# Fitting a helical minibinder to a response regulator domain

A tryptophan in a loop is the landmark of this site, which also includes a group of arginines and a helix bearing several leucines. The target is a response regulatory domain-containing protein from Burkholderiaceae.

Target sequence: MTRRVSLDDETEFAIWKRRSAVQPTLSRRVLVAHRDKAIGESLVLLLSLKGYEAIYAADLPKVKSFMNRWKPHAILLDTRLDSASDYQFTRAVRADPSNADLLLLAMSNLWPLDPIGSLKQGGFDGHCRRPCSLWRVADILEGYFAGA

Starting binder, 69 residues: SKHKKPSIKEKLRVLIELKEKVKEYIEERGKQKDDDDNKDDFIDLKWLLDNVFELVEELLEQEEKEEEE

Structure prediction before any mutation:
């Protein structure tokens, strides 16, 4: 029996809620929110090579601005941007029904460890421990956009 | 969107940009006095370098396929 992504070994990677893009995939918009500019912009560059339209946000006000203006289909969020507030921002985003189809993925901290329960309660659909493998991120995104 | 498989040139351009991001990361961390709120600097640098090497491997594989007529 093959190991499932969201099963007993959630430490490094897990998907707790599958979502699918609602609209045709003419544009695959991914917002990368990361505390470190060089890392976030590198992920944007790598995602662009895989056919995604990606942009970088350094902080939560910028994330909110892009959510309103650019309307990403998916957000990869560095948990360090919202963990101190117990994910107040992410909880609010998930509570808004207009974001029901938005994919929210945590780029979670390995040291100190972000507790899995906190990530689930924060409203994330899944997580990948930083540093997030590009292949794993791409697999999640491919499943999300292809499921439409 | 009409994005197809990226060309060798596109991958090389991204590789050059990634090299600059590695430099930026190292310089920024060198300015920080003691990395006082995070201890994952080596993990991030390794991630950057791993992606650089992966892209180099992709370029080599793509060049080999394009040489096969």
């Amino acid at each position: 029996m093959t190991r499932r992504v969201s099963l007993d070994d959630e430490t490094e990677f897990a998907i707790w809620k599958r979502r699918s893009a609602v609209q045709p995939t003419l544009s695959r918009r991914v917002l990368v929110a990361h505390r470190d500019k060089a890392i976030g912009e590198s992920l944007v560059l790598l995602l662009s090579l895989k056919g995604y339209e990606a942009i970088y946000a350094a902080d939560l006000p910028k994330v909110k601005s892009f959510m309103n203006r650019w309307k990403p289909h998916a957000i990869l969020l560095d948990t360090r941007l919202d963990s101190a507030s117990d994910y107040q921002f992410t909880r609010a985003v998930r509570a808004d029904p207009s974001n029901a189809d938005l994919l929210l993925l945590a780029m979670s901290n390995l040291w100190p460890l972000d507790p899995i329960g906190s990530l689930k309660q924060g409203g994330f659909d899944g997580h990948c421990r930083r540093p997030c493998s590009l292949w794993r991120v791409a697999d999640i995104l491919e499943g999300y956009f292809a499921g439409a | 969107s009409k994005h197809k498989k990226p060309s060798i040139k596109e991958k090389l351009r991204v590789l050059i940009e990634l090299k600059e991001k590695v430099k930026e990361y190292i310089e920024e961390r060198g300015k920080q006095k003691d990395d006082d709120d995070n201890k994952d600097d080596f993990i991030d640098l390794k991630w950057l370098l791993d992606n650089v090497f992966e892209l180099v491997e992709e370029l080599l594989e793509q060049e080999e396929k394009e040489e096969e007529e």

Nothing here is measured in a lab: the structures are predicted, and each outcome is a computed judgment of the interface.

The binder's first helix lies along target residues A38 to L49, while its second reaches target I39, R80, R130 and P131. Each mutant is made from the incumbent, the best design so far, and compared with it. Residues belong to the binder unless marked as the target's.

## The first helix and target E41

V14N+L18M+K21Q alters one face of the first helix. V14 touches target L45 and L49, L18 meets target S42 and L46, and K21 forms a salt bridge with target E41. The mutant ranks far worse and cannot be placed with confidence. A polar asparagine against leucines is one plausible cause.

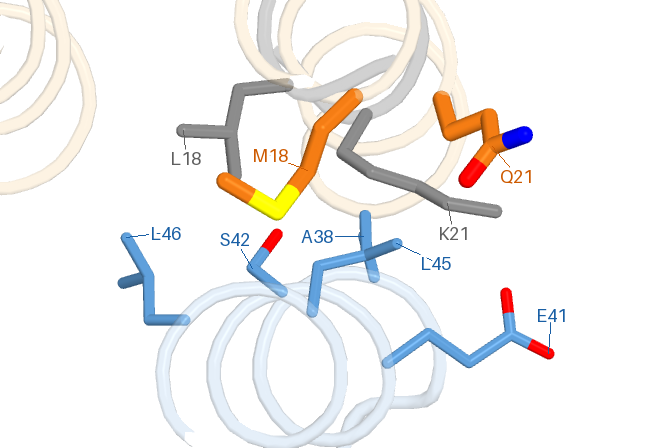
K21Q and L18M laid onto the starting pose near target E41, L45 and L46, with old side chains gray, new ones orange and target residues blue. Only one of the repeated predictions is pictured each time, with dashes for its possible hydrogen bonds; a bond that most other predictions lack is treated as absent in the text.

K21Y+N38E replaces the same lysine, along with an asparagine that has no regular partner. It ranks worse. Tyrosine keeps the lysine's contacts with target A38, E41 and L45 but cannot form the salt bridge, and a new one between E24 and target K37 apparently fails to compensate.

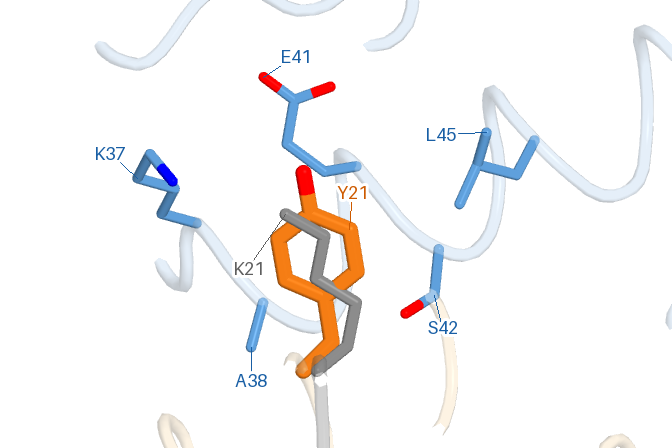
K21Y beside target K37, A38, E41 and L45.

## Around the target's arginines

In K21M+D40N+E54K, the lysine changes together with D40, which pairs with target R80 and R130, and E54, which grazes target W135. This also ranks worse. The binder shifts, M21 only brushes target S42, and N40 hydrogen-bonds to the backbone of target L110 and W111. The lost salt bridges may outweigh those bonds.

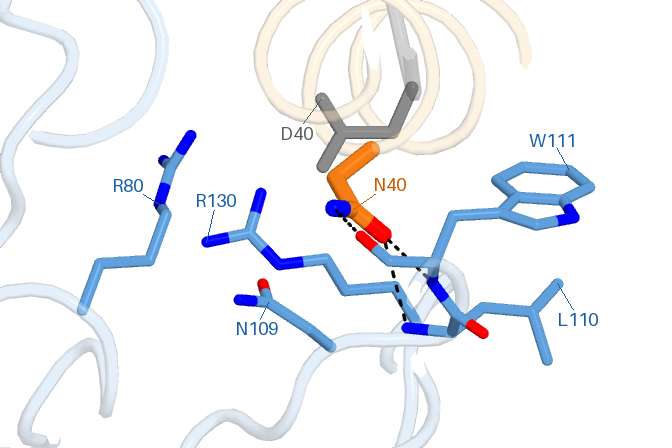
D40N among target R80, L110, W111 and R130.

D40S+D44E+N51D revisits D40, lengthens D44, which touches target I39 close to the like charge of target D36, and replaces N51, which rests on target L46. The mutant ranks better and becomes the incumbent. In a shifted pose, S40 hydrogen-bonds to target R130, E44 to target H34, and D51 to the backbone of target L134. Glutamate's extra reach may help, though any of the three could contribute. K21 loses its salt bridge, so that pairing is evidently dispensable here.

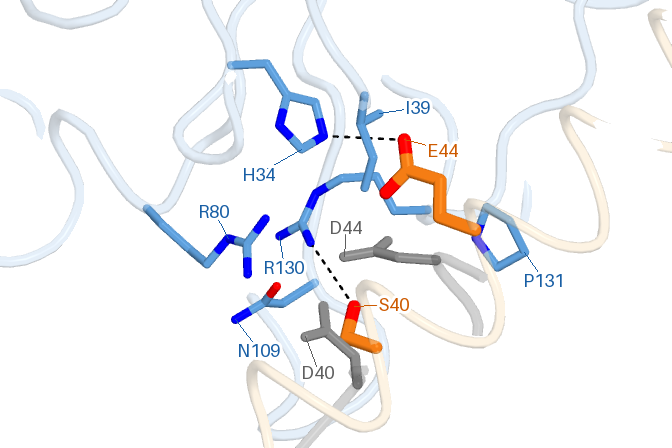
D44E and D40S with target H34, I39, R80 and R130.

Y25L+D41W+E44L puts hydrophobic residues in place of Y25, which touches target A38, D41, which pairs with target R80, and the new E44. It ranks far worse, with no dependable pose. Removing two acids beside arginines probably costs electrostatic attraction.

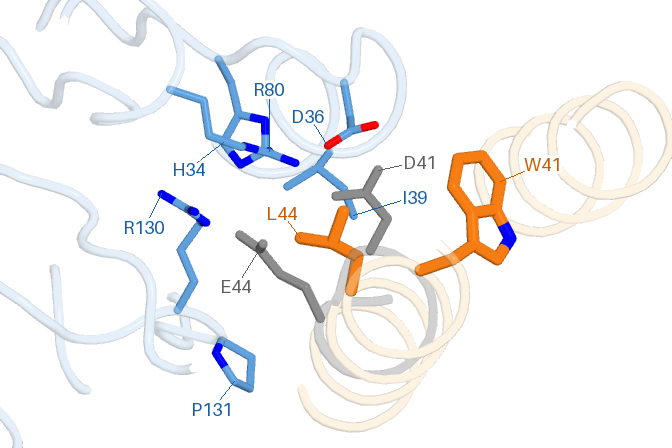
E44L and D41W near target H34, D36, R80 and R130.

## Along the target helix and its neighboring loops

L18N+R29N+L55W changes L18, lying on target L45 and L46, R29, paired with target D36, and L55, against target L49. The ranking is far worse and the placement uncertain. Lost hydrophobic packing, a lost charge pair or tryptophan's bulk could each be responsible.

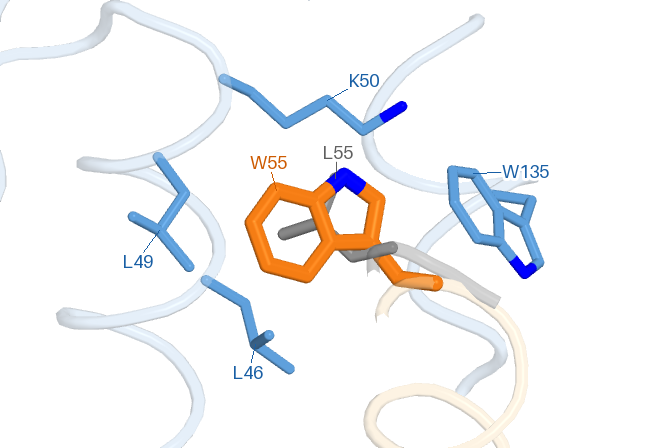
L55W beside target L46, L49, K50 and W135.

R29V+D36E+D41N removes the charges paired with target D36 and R80, and lengthens the binder's own D36, which hydrogen-bonds to target W111. This mutant ranks far worse, and no convincing complex emerges. Giving up both salt bridges is a reasonable suspect.

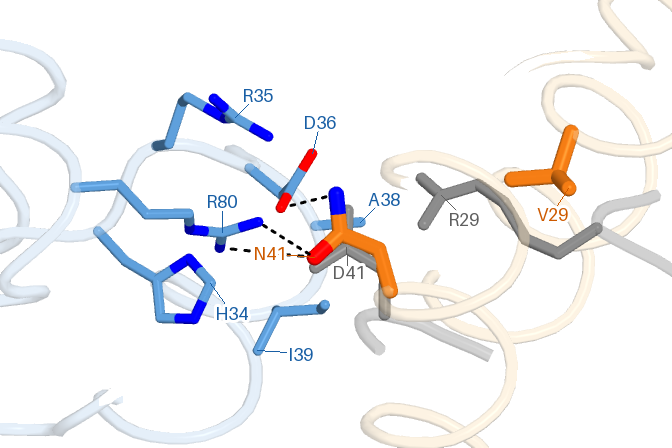
D41N and R29V near target R35, D36 and R80.

E44G+L48V strips away the side chain that reaches target H34 and shortens a leucine on target I39. It ranks about the same, so the incumbent stays. The binder moves: G44 makes little contact, V48 meets target S42 and L134, and Y25 hydrogen-bonds to target E41. These gains may offset contacts lost at positions 44, 51, 54 and 55.

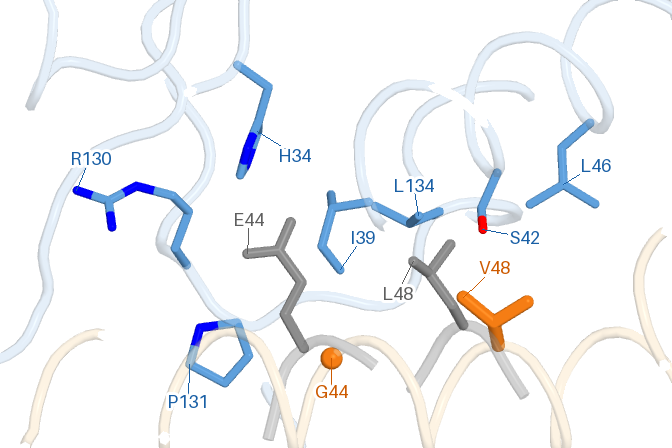
E44G and L48V with target H34, I39, S42 and L134.

Y25F+S40T+D41N makes conservative replacements in residues that contact target A38, R130 and R80, respectively. It ranks far worse, leaving the pose unresolved. Asparagine keeps roughly aspartate's shape without its charge, which suggests the charge matters, although the other replacements cannot be cleared.

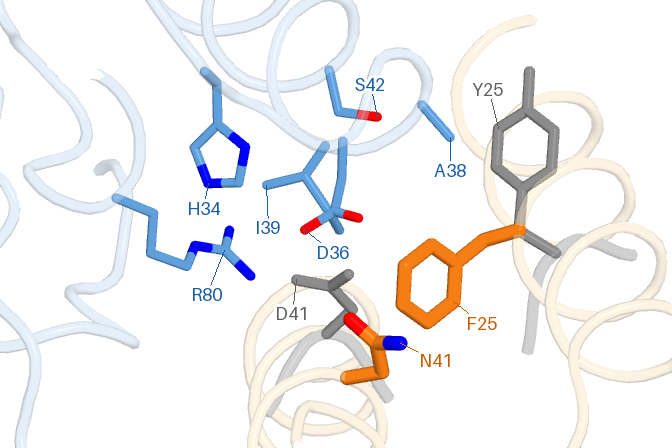
D41N and Y25F near target D36, A38, I39 and R80.

D36W+D41I exchanges the aspartates facing target W111 and R80 for hydrophobic residues. The result ranks far worse and has no reliable placement. Every mutant that replaces D41 has fared this way, though none changes it alone.

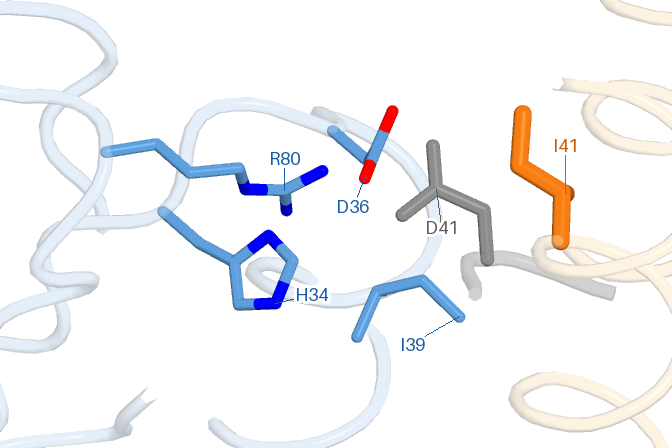
D41I among target H34, D36, I39 and R80.

## From target W135 to I39

K11H+I43Y+E54Q replaces K11, on target L49, I43, just in reach of target P131, and E54, now hydrogen-bonded to target W135. It ranks far worse, with no clear pose. The old contacts do not single out a cause.

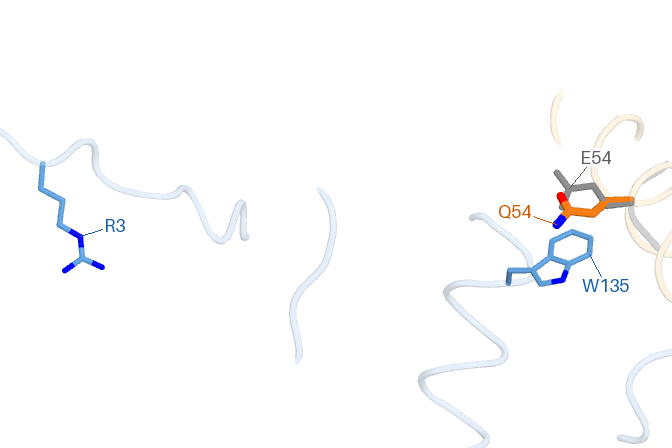
E54Q with target R3 and W135.

S1N+L48I changes a terminal serine with no lasting contact and the leucine on target I39. It ranks better, and both replacements enter the incumbent. I48 keeps target I39 and adds target S42 and L43, while N1 remains unengaged. Isoleucine's branching probably fits this helix surface more closely, though it is not tested alone.

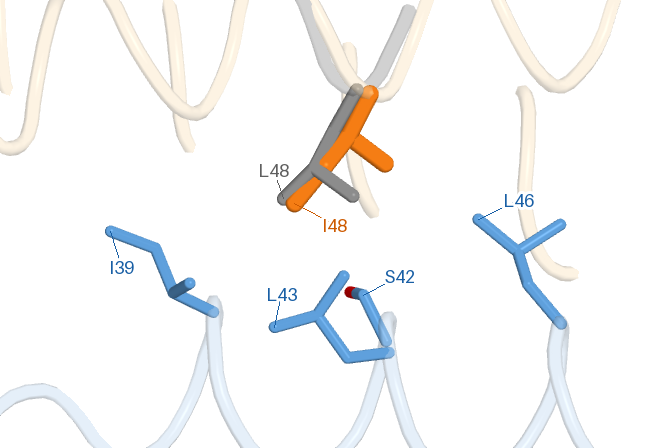
L48I against target I39, S42 and L43.

L45R+E54R+E58L alters L45, which now leans on target I39, and two glutamates against target W135. This combination ranks far worse and cannot be docked with confidence. Adding positive charge while removing acids plausibly suits an arginine-rich site poorly.

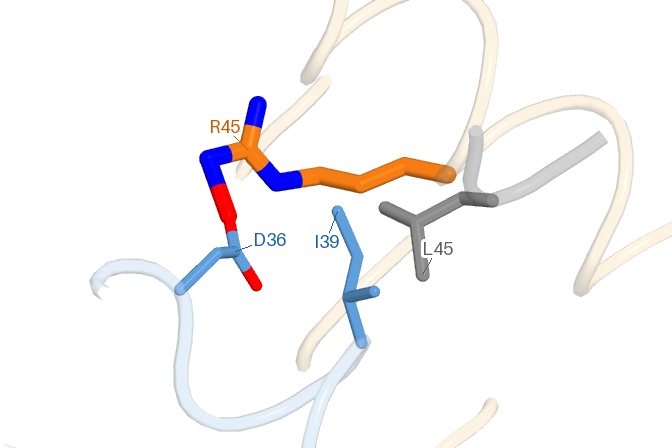
L45R beside target D36 and I39.

E44K+L45I reverses the charge next to target H34 and R130 and reshapes the leucine on target I39. It too ranks far worse, its pose undetermined. Since glycine is tolerated at 44 alongside L48V, repulsion of lysine by the arginines seems likelier than simple loss of glutamate.

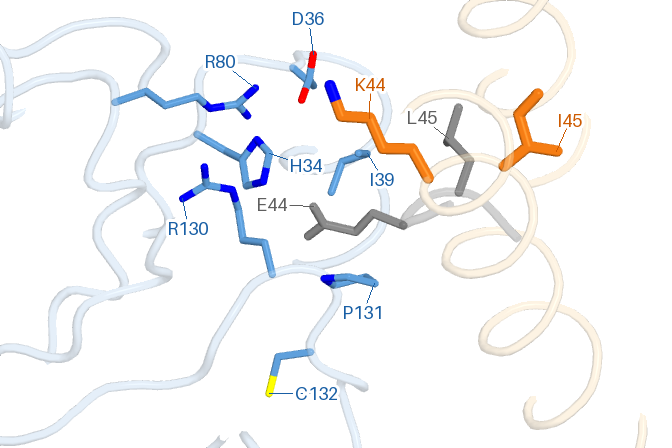
E44K and L45I near target H34, I39, R80 and R130.

## The second helix and the target loops

S7P+N38G+V52T replaces S7, which has no consistent contact, N38, now hydrogen-bonded to target R35, and V52, which skims target L46. The mutant ranks far worse, and its placement is unreliable. Proline restricts the backbone and glycine tends to loosen helices, so the binder's own fold may suffer.

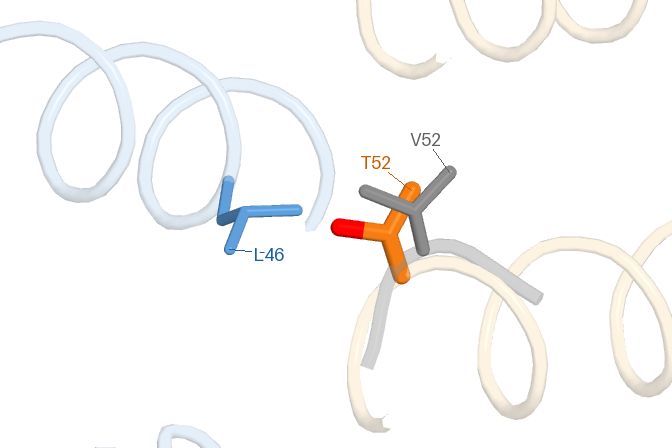
V52T beside target L46.

E27V+I43F+W47Q changes E27, which has no regular target partner, I43, which lightly touches target P131, and W47, which rests on that proline. It ranks better, and all three are kept. Q47 contacts target P131 and S133, while V27 and F43 add no contacts. Elsewhere, D36 reaches target P112, and D37 and E44 engage target R80. Removing the bulky indole may let the helix settle closer, but the replacements cannot be separated.

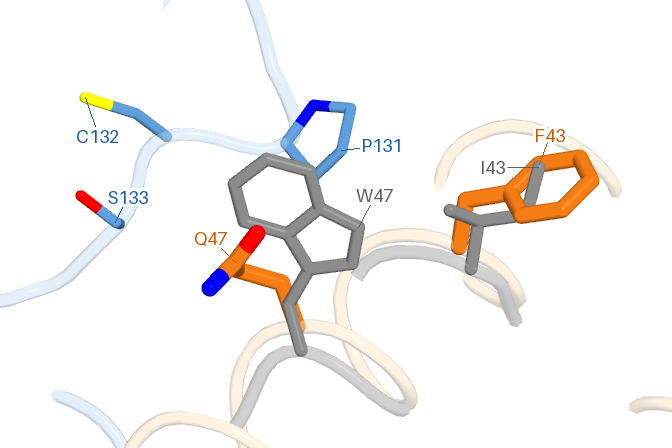
W47Q and I43F along target P131, C132 and S133.

## The whole interface

The best design carries S1N+E27V+D40S+I43F+D44E+W47Q+L48I+N51D. It ranks far better than the start, and its interface is confidently predicted.

Final sequence: NKHKKPSIKEKLRVLIELKEKVKEYIVERGKQKDDDDNKSDFFELKQILDDVFELVEELLEQEEKEEEE

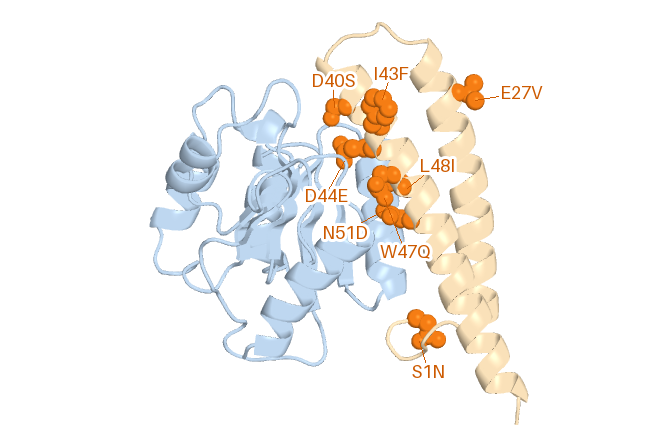
The final complex, with the target pale blue, the binder pale orange and side chains that differ from the start as orange spheres.

The predictions favor aliphatic side chains along the target helix: V14, L15, L18 and L55 against its leucines, with L45 and I48 over target I39. Facing target R35, R80 and R130, they favor acids at 37, 41 and 44, with the longer glutamate at 44 also reaching target H34. R29 supplies the opposite charge for target D36.

Polar side chains complete the modelled interface, with D36 at target W111, Q47 at target S133, D51 at the backbone of target L134, and E54 and E58 at target W135.

Because every mutant combines replacements, the cautions are inferences. The predictions disfavor removing the charge at 41, placing positive residues at 44 or 45, and putting polar groups into the first helix's hydrophobic face.